# Fitting a nanobody to a winged helix-turn-helix protein

The target was a winged helix-turn-helix domain-containing protein, or possibly one domain of it. Its site centred on a helix bearing aromatic residues, a glycine and an arginine, bordered by a second helix, strands and loops.

Target sequence: MAGNIDPAPLPRNDVRRIYDLIAHSPTPLTLEQVTAQCPQYAPGQVYWACGTMVRQAIIRPQPAARSDRANPDPGFDVLLPFEENYIGWEDAK

Starting nanobody: QVQLVESGGGLVQPGRSLRLSCAASGYSIRYFHLAWYRQAPGKQRELVASITTDGSTNYADSVKGRFTISRDNGKNTVYLQMNSLKPEDTAVYYCNVEEFDYWGQGTQVTVSS

Modelled complex:
């Protein structure tokens, strides 16, 4: 099955801008809110950046409330500083 | 709006097979680790199978050799092939995007003689 062609992953500096948006927000931003605030990037690029930072434990989705039904769109918590922890695709070569 | 919709559940006899699908909308699954969980009445939700962005898979011991997780990024869909079904497999099955903790509403699988 042929897949869709997705945009290239963002360079480190663009991922940092997304991290800074999340980290400096007074309230936790959801993935949809982050995407909406980054119209300069394709949505798939924002998804990749946020997913990569989650996999590297730099940010995490907020845990669901104890008694709730599913929280399908949690905001992000920041766990670690970007500069010391982020490994981009460029760095992995 | 992000949505995950499971389908393919039903009532089947032991030894039969079912194929579950989870269709995602609102974002591409290509970039995310995906999983199937299940929850039987009175029990905690448990991991059944997971698949990474590059296709590596992991299975609970209770389903290994009988269930196969797969993904089709072009159709934005993740699958669970369930062979040799047992009554112990009776549960609501949920698909999950691990990085964002997104869940579907679930599909019921009932294995009964």
């Amino acid at each position: 099955m042929a897949g869709n062609i997705d945009p290239a992953p963002l360079p480190r500096n663009d991922v940092r801008r997304i991290y800074d948006l999340i980290a400096h927000s007074p309230t936790p931003l959801t993935l949809e809110q982050v995407t909406a605030q980054c119209p300069q990037y394709a949505p798939g690029q924002v998804y990749w950046a946020c997913g990569t930072m989650v996999r590297q434990a730099i940010i995490r989705p907020q845990p669901a409330a104890r008694s709730d039904r599913a929280n399908p769109d949690p905001g992000f918590d920041v766990l670690l500083p970007f500069e010391e922890n982020y490994i981009g695709w460029e760095d992995a070569k | 709006q992000v949505q995950l919709v499971e389908s393919g559940g039903g009532l089947v006899q032991p030894g039969r097979s079912l194929r579950l699908s989870c269709a995602a909308s609102g974002y591409s699954i290509r970039y995310f680790h995906l999983a199937w969980y299940r929850q039987a009445p009175g029990k905690q939700r448990e991991l059944v199978a997971s698949i990474t962005t590059d296709g590596s898979t992991n299975y609970a011991d209770s389903v290994k050799g009988r269930f196969t997780i797969s993904r089709d990024n072009g159709k934005n869909t993740v699958y669970l092939q369930m062979n040799s079904l047992k009554p112990e497999d009776t549960a609501v099955y949920y698909c999950n995007v691990e990085e964002f903790d997104y869940w579907g509403q679930g599909t019921q699988v009932t294995v009964s003689s």

All structures and outcomes here were predicted, and none came from a binding measurement. Residues are numbered sequentially along each chain, not by an antibody scheme, and CDR1 to CDR3 are the nanobody's binding loops.

At each step, a script mutated the best design so far, called the template. The first template was the starting nanobody, which could not be placed reliably on the target.

## 1. Position 31

With valine in place of Tyr31 in CDR1, the modelled interface deteriorated. A large aromatic side chain became a small branched one, but neither design docked clearly enough to reveal why that mattered.

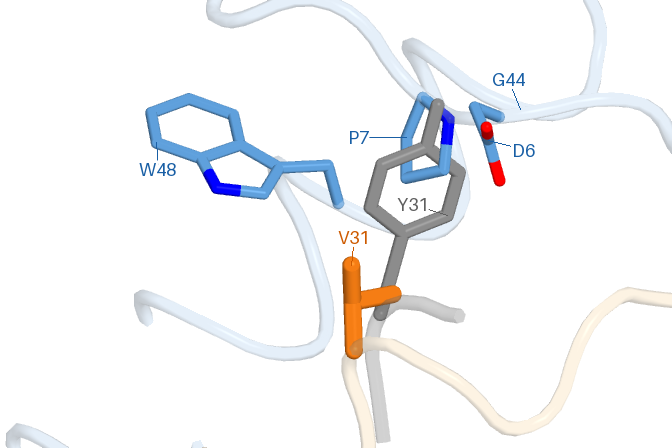
Valine (orange) in place of the binder's Tyr31 (gray), with target residues Asp6, Pro7 and Trp48 (blue). Only one of the repeated predictions is pictured each time, with dashes for its possible hydrogen bonds; a bond that most other predictions lack is treated as absent in the text.

## 2. Position 53

Methionine in place of Thr53 in CDR2 left the modelled interface about the same. The methionine only grazed the target's Arg55, and it was not kept.

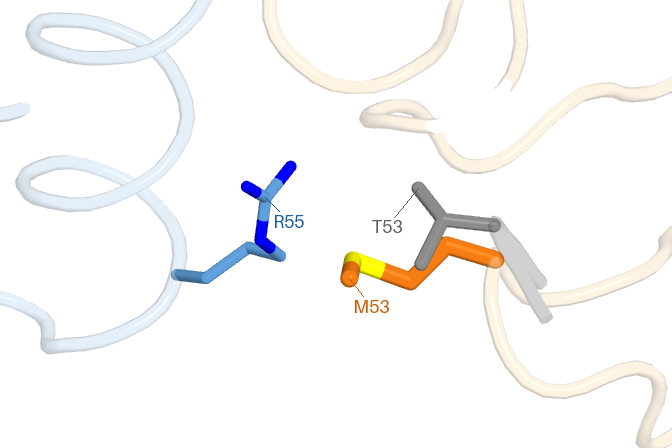
Methionine in place of Thr53, with the target's Arg55.

## 3. Position 32

Methionine in place of Phe32 in CDR1 made the modelled interface deteriorate. A flexible chain replaced a rigid ring, though without a dependable pose no contact could explain the result.

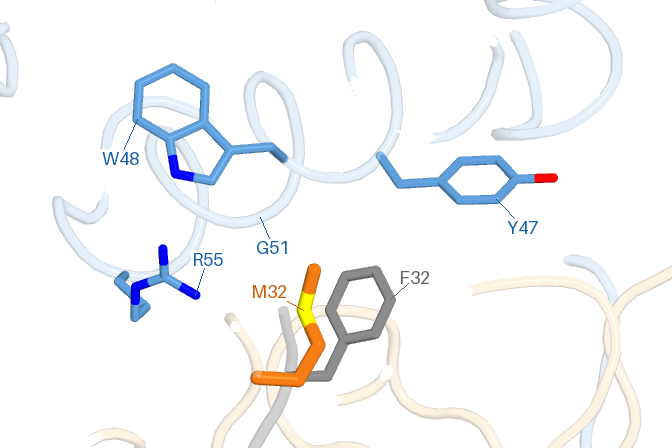
Methionine in place of Phe32, with the target's Tyr47, Trp48, Gly51 and Arg55.

## 4. Positions 27, 31 and 32

This step put glycine in place of Tyr27, phenylalanine in place of Tyr31 and leucine in place of Phe32. The modelled interface deteriorated. Placement remained uncertain, and none of these CDR1 mutations could be blamed individually.

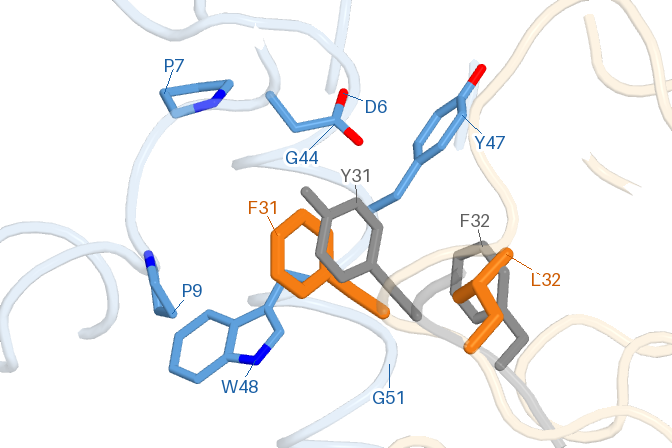
Phenylalanine in place of Tyr31 and leucine in place of Phe32, with the target's Pro7, Tyr47 and Trp48.

## 5. Position 99

When tryptophan went in place of Glu99 in CDR3, the modelled interface deteriorated. The mutation traded a negative charge for a bulky ring system, with no trustworthy contacts to compare.

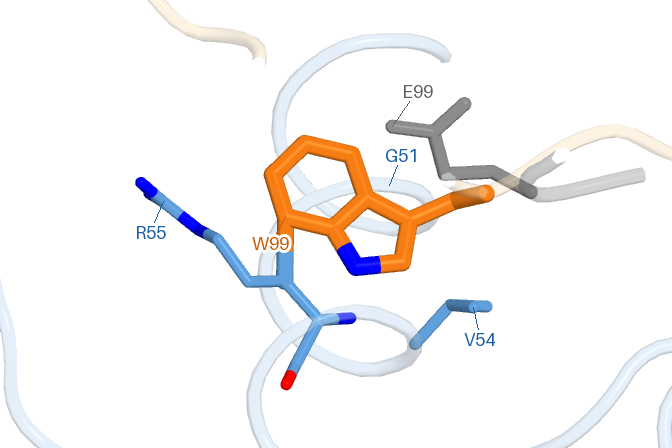
Tryptophan in place of Glu99, with the target's Gly51, Val54 and Arg55.

## 6. Position 31

Leucine in place of Tyr31 caused the modelled interface to deteriorate. The unsettled pose again offered no explanation, and the starting nanobody remained the template.

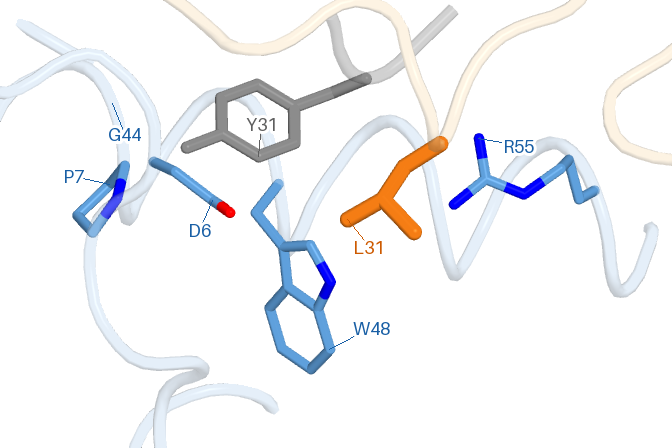
Leucine in place of Tyr31, with the target's Asp6, Pro7 and Trp48.

## 7. Positions 27, 34 and 101

Isoleucine in place of Tyr27, methionine in place of Leu34 and tryptophan in place of Asp101 came together. The modelled interface improved, and this design became the template.

The nanobody now had a well-defined pose. Its Ile27 rested against the target's Tyr47, while Trp101 in CDR3 lay along the target's Pro61, Gln62 and Pro63. Aromatic faces often pair well with proline rings. The binder's Met34 made no consistent target contact, and the gain could not be assigned to any one mutation.

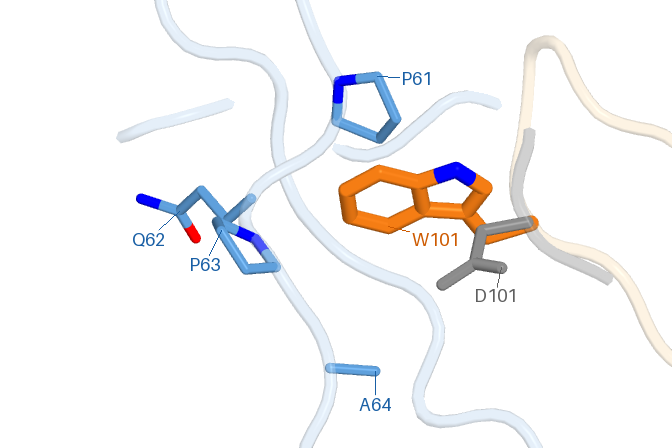
Tryptophan in place of Asp101, with the target's Pro61, Gln62 and Pro63.

## 8. Position 99

With tyrosine in place of Glu99, the modelled interface deteriorated sharply. The template's glutamate had nestled against the target's Gly51, Val54 and Arg55, forming a salt bridge with the arginine. Neutral tyrosine could not supply that charge pairing, a likely reason the pose became unreliable.

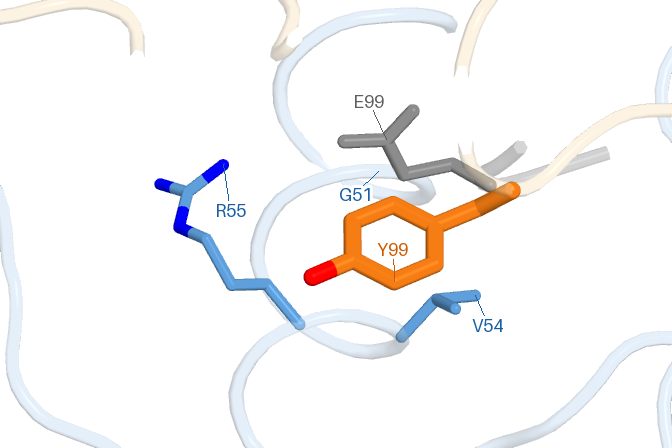
Tyrosine in place of Glu99, with the target's Gly51, Val54 and Arg55.

## 9. Position 101

Glycine went in place of Trp101, and the modelled interface deteriorated. Without the rings that had covered the target's Pro61 to Pro63, the nanobody lost its clear placement. This suggested that the tryptophan helped anchor CDR3, although glycine may also have loosened the loop.

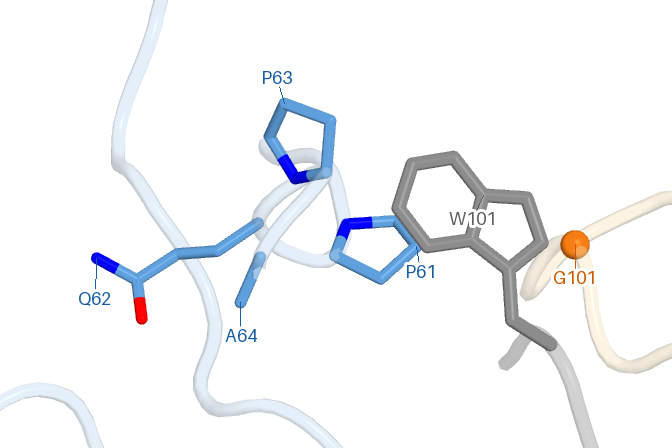
Glycine in place of Trp101, with the target's Pro61, Gln62 and Pro63.

## 10. Positions 26, 100 and 102

This step combined histidine in place of Gly26, glycine in place of Phe100 and phenylalanine in place of Tyr102. The modelled interface deteriorated, leaving no dependable pose.

In the template, Gly26 had brushed the target's Tyr47, and Tyr102 had leaned on the target's Leu31. The binder's Phe100 had sat among target residues Leu31, Tyr47, Cys50, Gly51 and Phe76. Emptying that largely hydrophobic pocket was a plausible cause, but it was not tested separately.

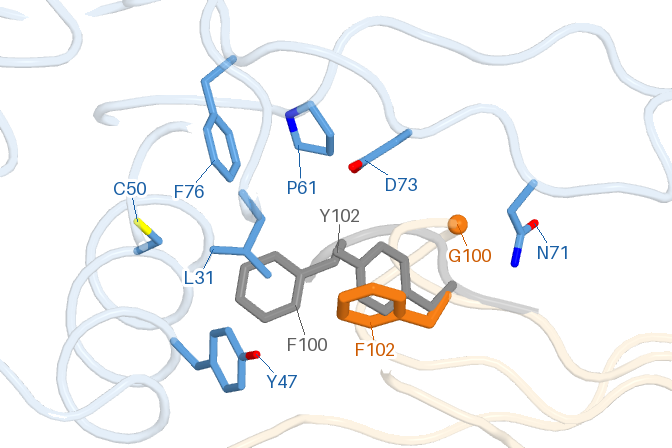
Glycine in place of Phe100 and phenylalanine in place of Tyr102, overlaid on the template's pose, with the target's Leu31, Tyr47, Cys50 and Phe76.

## 11. Position 26

Leucine in place of Gly26 made little difference to the modelled interface. Like glycine, it only skimmed the target's Tyr47, so the extra bulk apparently found nothing to fill. The template kept its glycine.

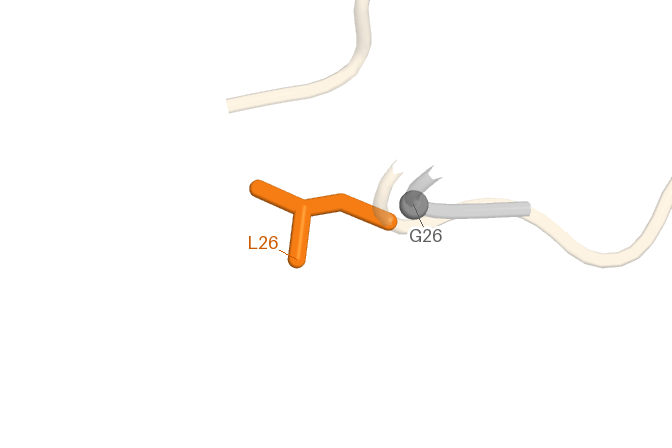
Leucine in place of Gly26, with no target residue near enough to draw.

## 12. Position 99

Putting arginine in place of Glu99 made the modelled interface deteriorate severely. The glutamate's contacts with the target's Gly51, Val54 and Arg55 gave way to an uncertain pose. The two arginines may have repelled each other, but since neutral replacements also fared badly, losing the acid was the simpler explanation.

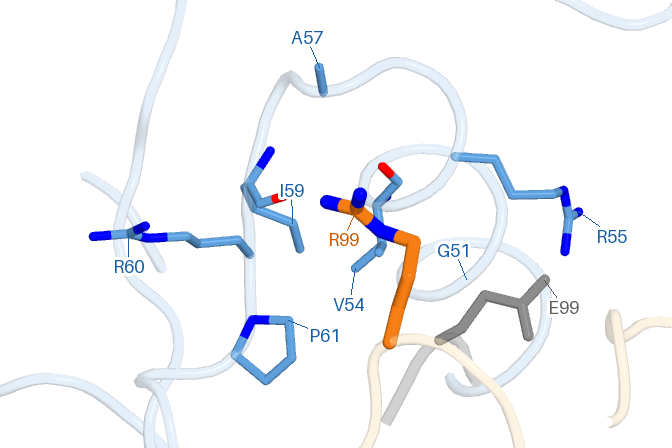
Arginine in place of Glu99, overlaid on the template's pose, with the target's Gly51, Val54 and Arg55.

## 13. Position 102

With arginine in place of Tyr102, the modelled interface improved, giving a new template. Whereas tyrosine had touched the target's Leu31, arginine formed salt bridges with the target's Glu32 and Asp73 and lay against the latter. Its long, positive side chain seemed well matched to this acidic patch. Elsewhere, the binder's Phe32 gained contact with the target's Trp48 and Gly51.

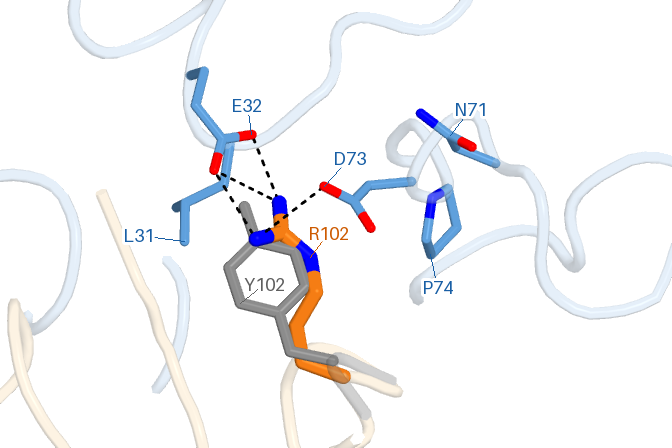
Arginine in place of Tyr102, with the target's Leu31, Glu32 and Asp73.

## 14. Position 53

Methionine went in place of Thr53, as in step 2. The modelled interface improved, and the mutation was kept. Threonine had made no lasting contact, but methionine settled against the target's Arg55, whose side chain has a nonpolar stem. The extra reach probably paid off once other mutations had established the pose.

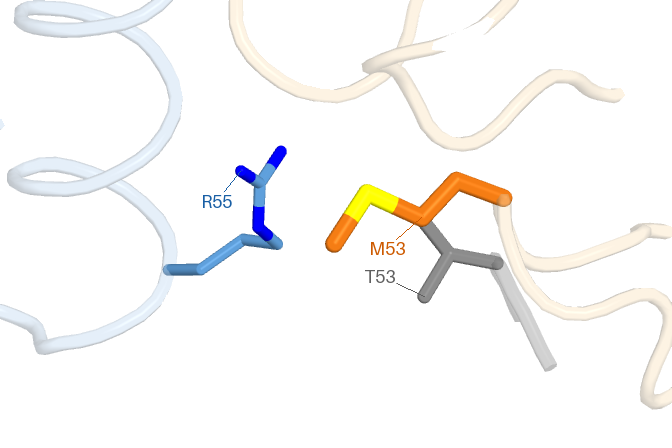
Methionine in place of Thr53, with the target's Arg55.

## 15. Position 31

Valine went in place of Tyr31, as in step 1. This time the modelled interface improved, and valine joined the template.

Tyrosine had rested on the target's Trp48; valine met the target's Pro7 instead and preserved a backbone hydrogen bond to the target's Arg55. The binder's Ser28 and Arg30 also reached that proline, and its Val2 gained a backbone hydrogen bond to the target's Glu32. Meanwhile, the binder's Phe32 lost contact with the target's Trp48. In this template, unlike the starting one, the smaller residue may have let CDR1 settle toward the target's N-terminal loop.

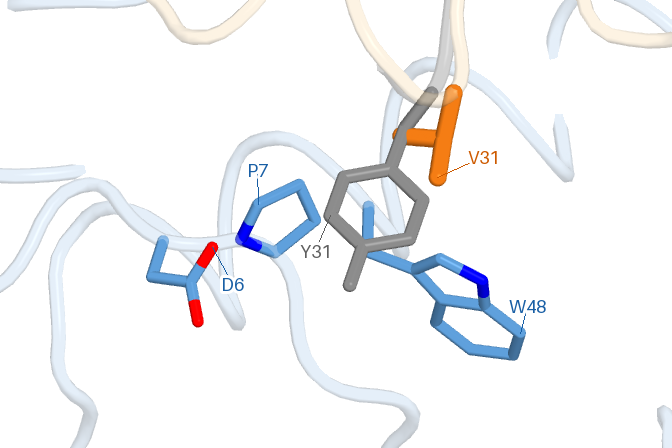
Valine in place of Tyr31, with the target's Asp6, Pro7 and Trp48.

## 16. Positions 28, 32 and 99

Glycine in place of Ser28, leucine in place of Phe32 and tyrosine in place of Glu99 together made the modelled interface deteriorate greatly, so the template stood.

The serine had contacted the target's Pro7, the phenylalanine its Tyr47, and the glutamate had bridged to its Arg55. The variant could not be positioned reliably. Step 8 suggested that losing the glutamate was enough, though the other mutations may have contributed.

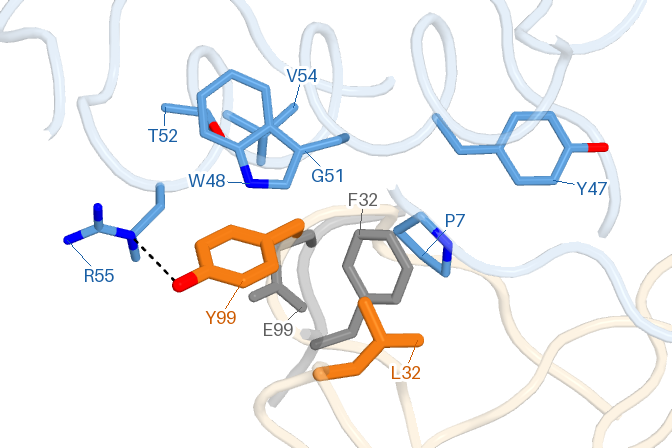
Tyrosine in place of Glu99 and leucine in place of Phe32, with the target's Tyr47, Gly51, Val54 and Arg55.

## What the predictions favored

The best design emerged from step 15, with a modelled interface greatly improved over the start and a confidently predicted pose. Its mutations were Ile27, Val31, Met34, Met53, Trp101 and Arg102.

Final nanobody: QVQLVESGGGLVQPGRSLRLSCAASGISIRVFHMAWYRQAPGKQRELVASITMDGSTNYADSVKGRFTISRDNGKNTVYLQMNSLKPEDTAVYYCNVEEFWRWGQGTQVTVSS

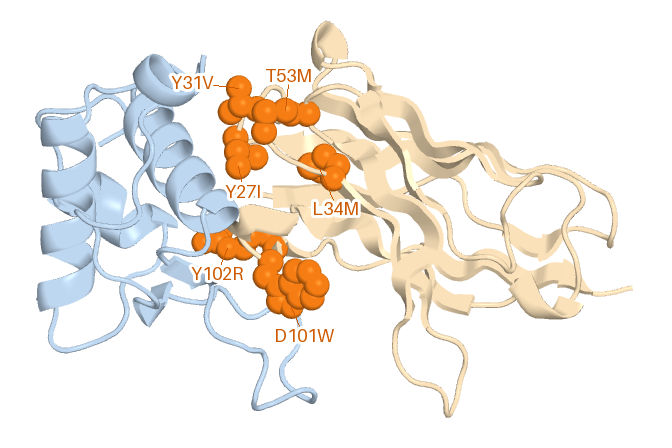
The final complex, with the target pale blue, the binder pale orange and side chains changed from the start as orange spheres.

The predictions favored a CDR3 with complementary charges flanking two aromatics. That meant glutamate at 99 for the target's Arg55, phenylalanine at 100 for its hydrophobic pocket, tryptophan at 101 for its Pro61, and arginine at 102 for its Glu32 and Asp73.

Around this core, they favored nonpolar side chains: isoleucine at 27 and phenylalanine at 32 against the target's Tyr47, compact valine at 31 against its Pro7, and long methionine at 53 against its Arg55. The binder's unchanged Arg30 added a salt bridge to the target's Asp6.

Above all, the predictions argued against replacing the binder's Glu99. They also disfavored glycine at 101 and probably at 100, while leucine at 26 added nothing. Valine at 31 and methionine at 53 were favored only after the nanobody had a settled pose, so mutations rejected on a poorly placed template were worth a second try.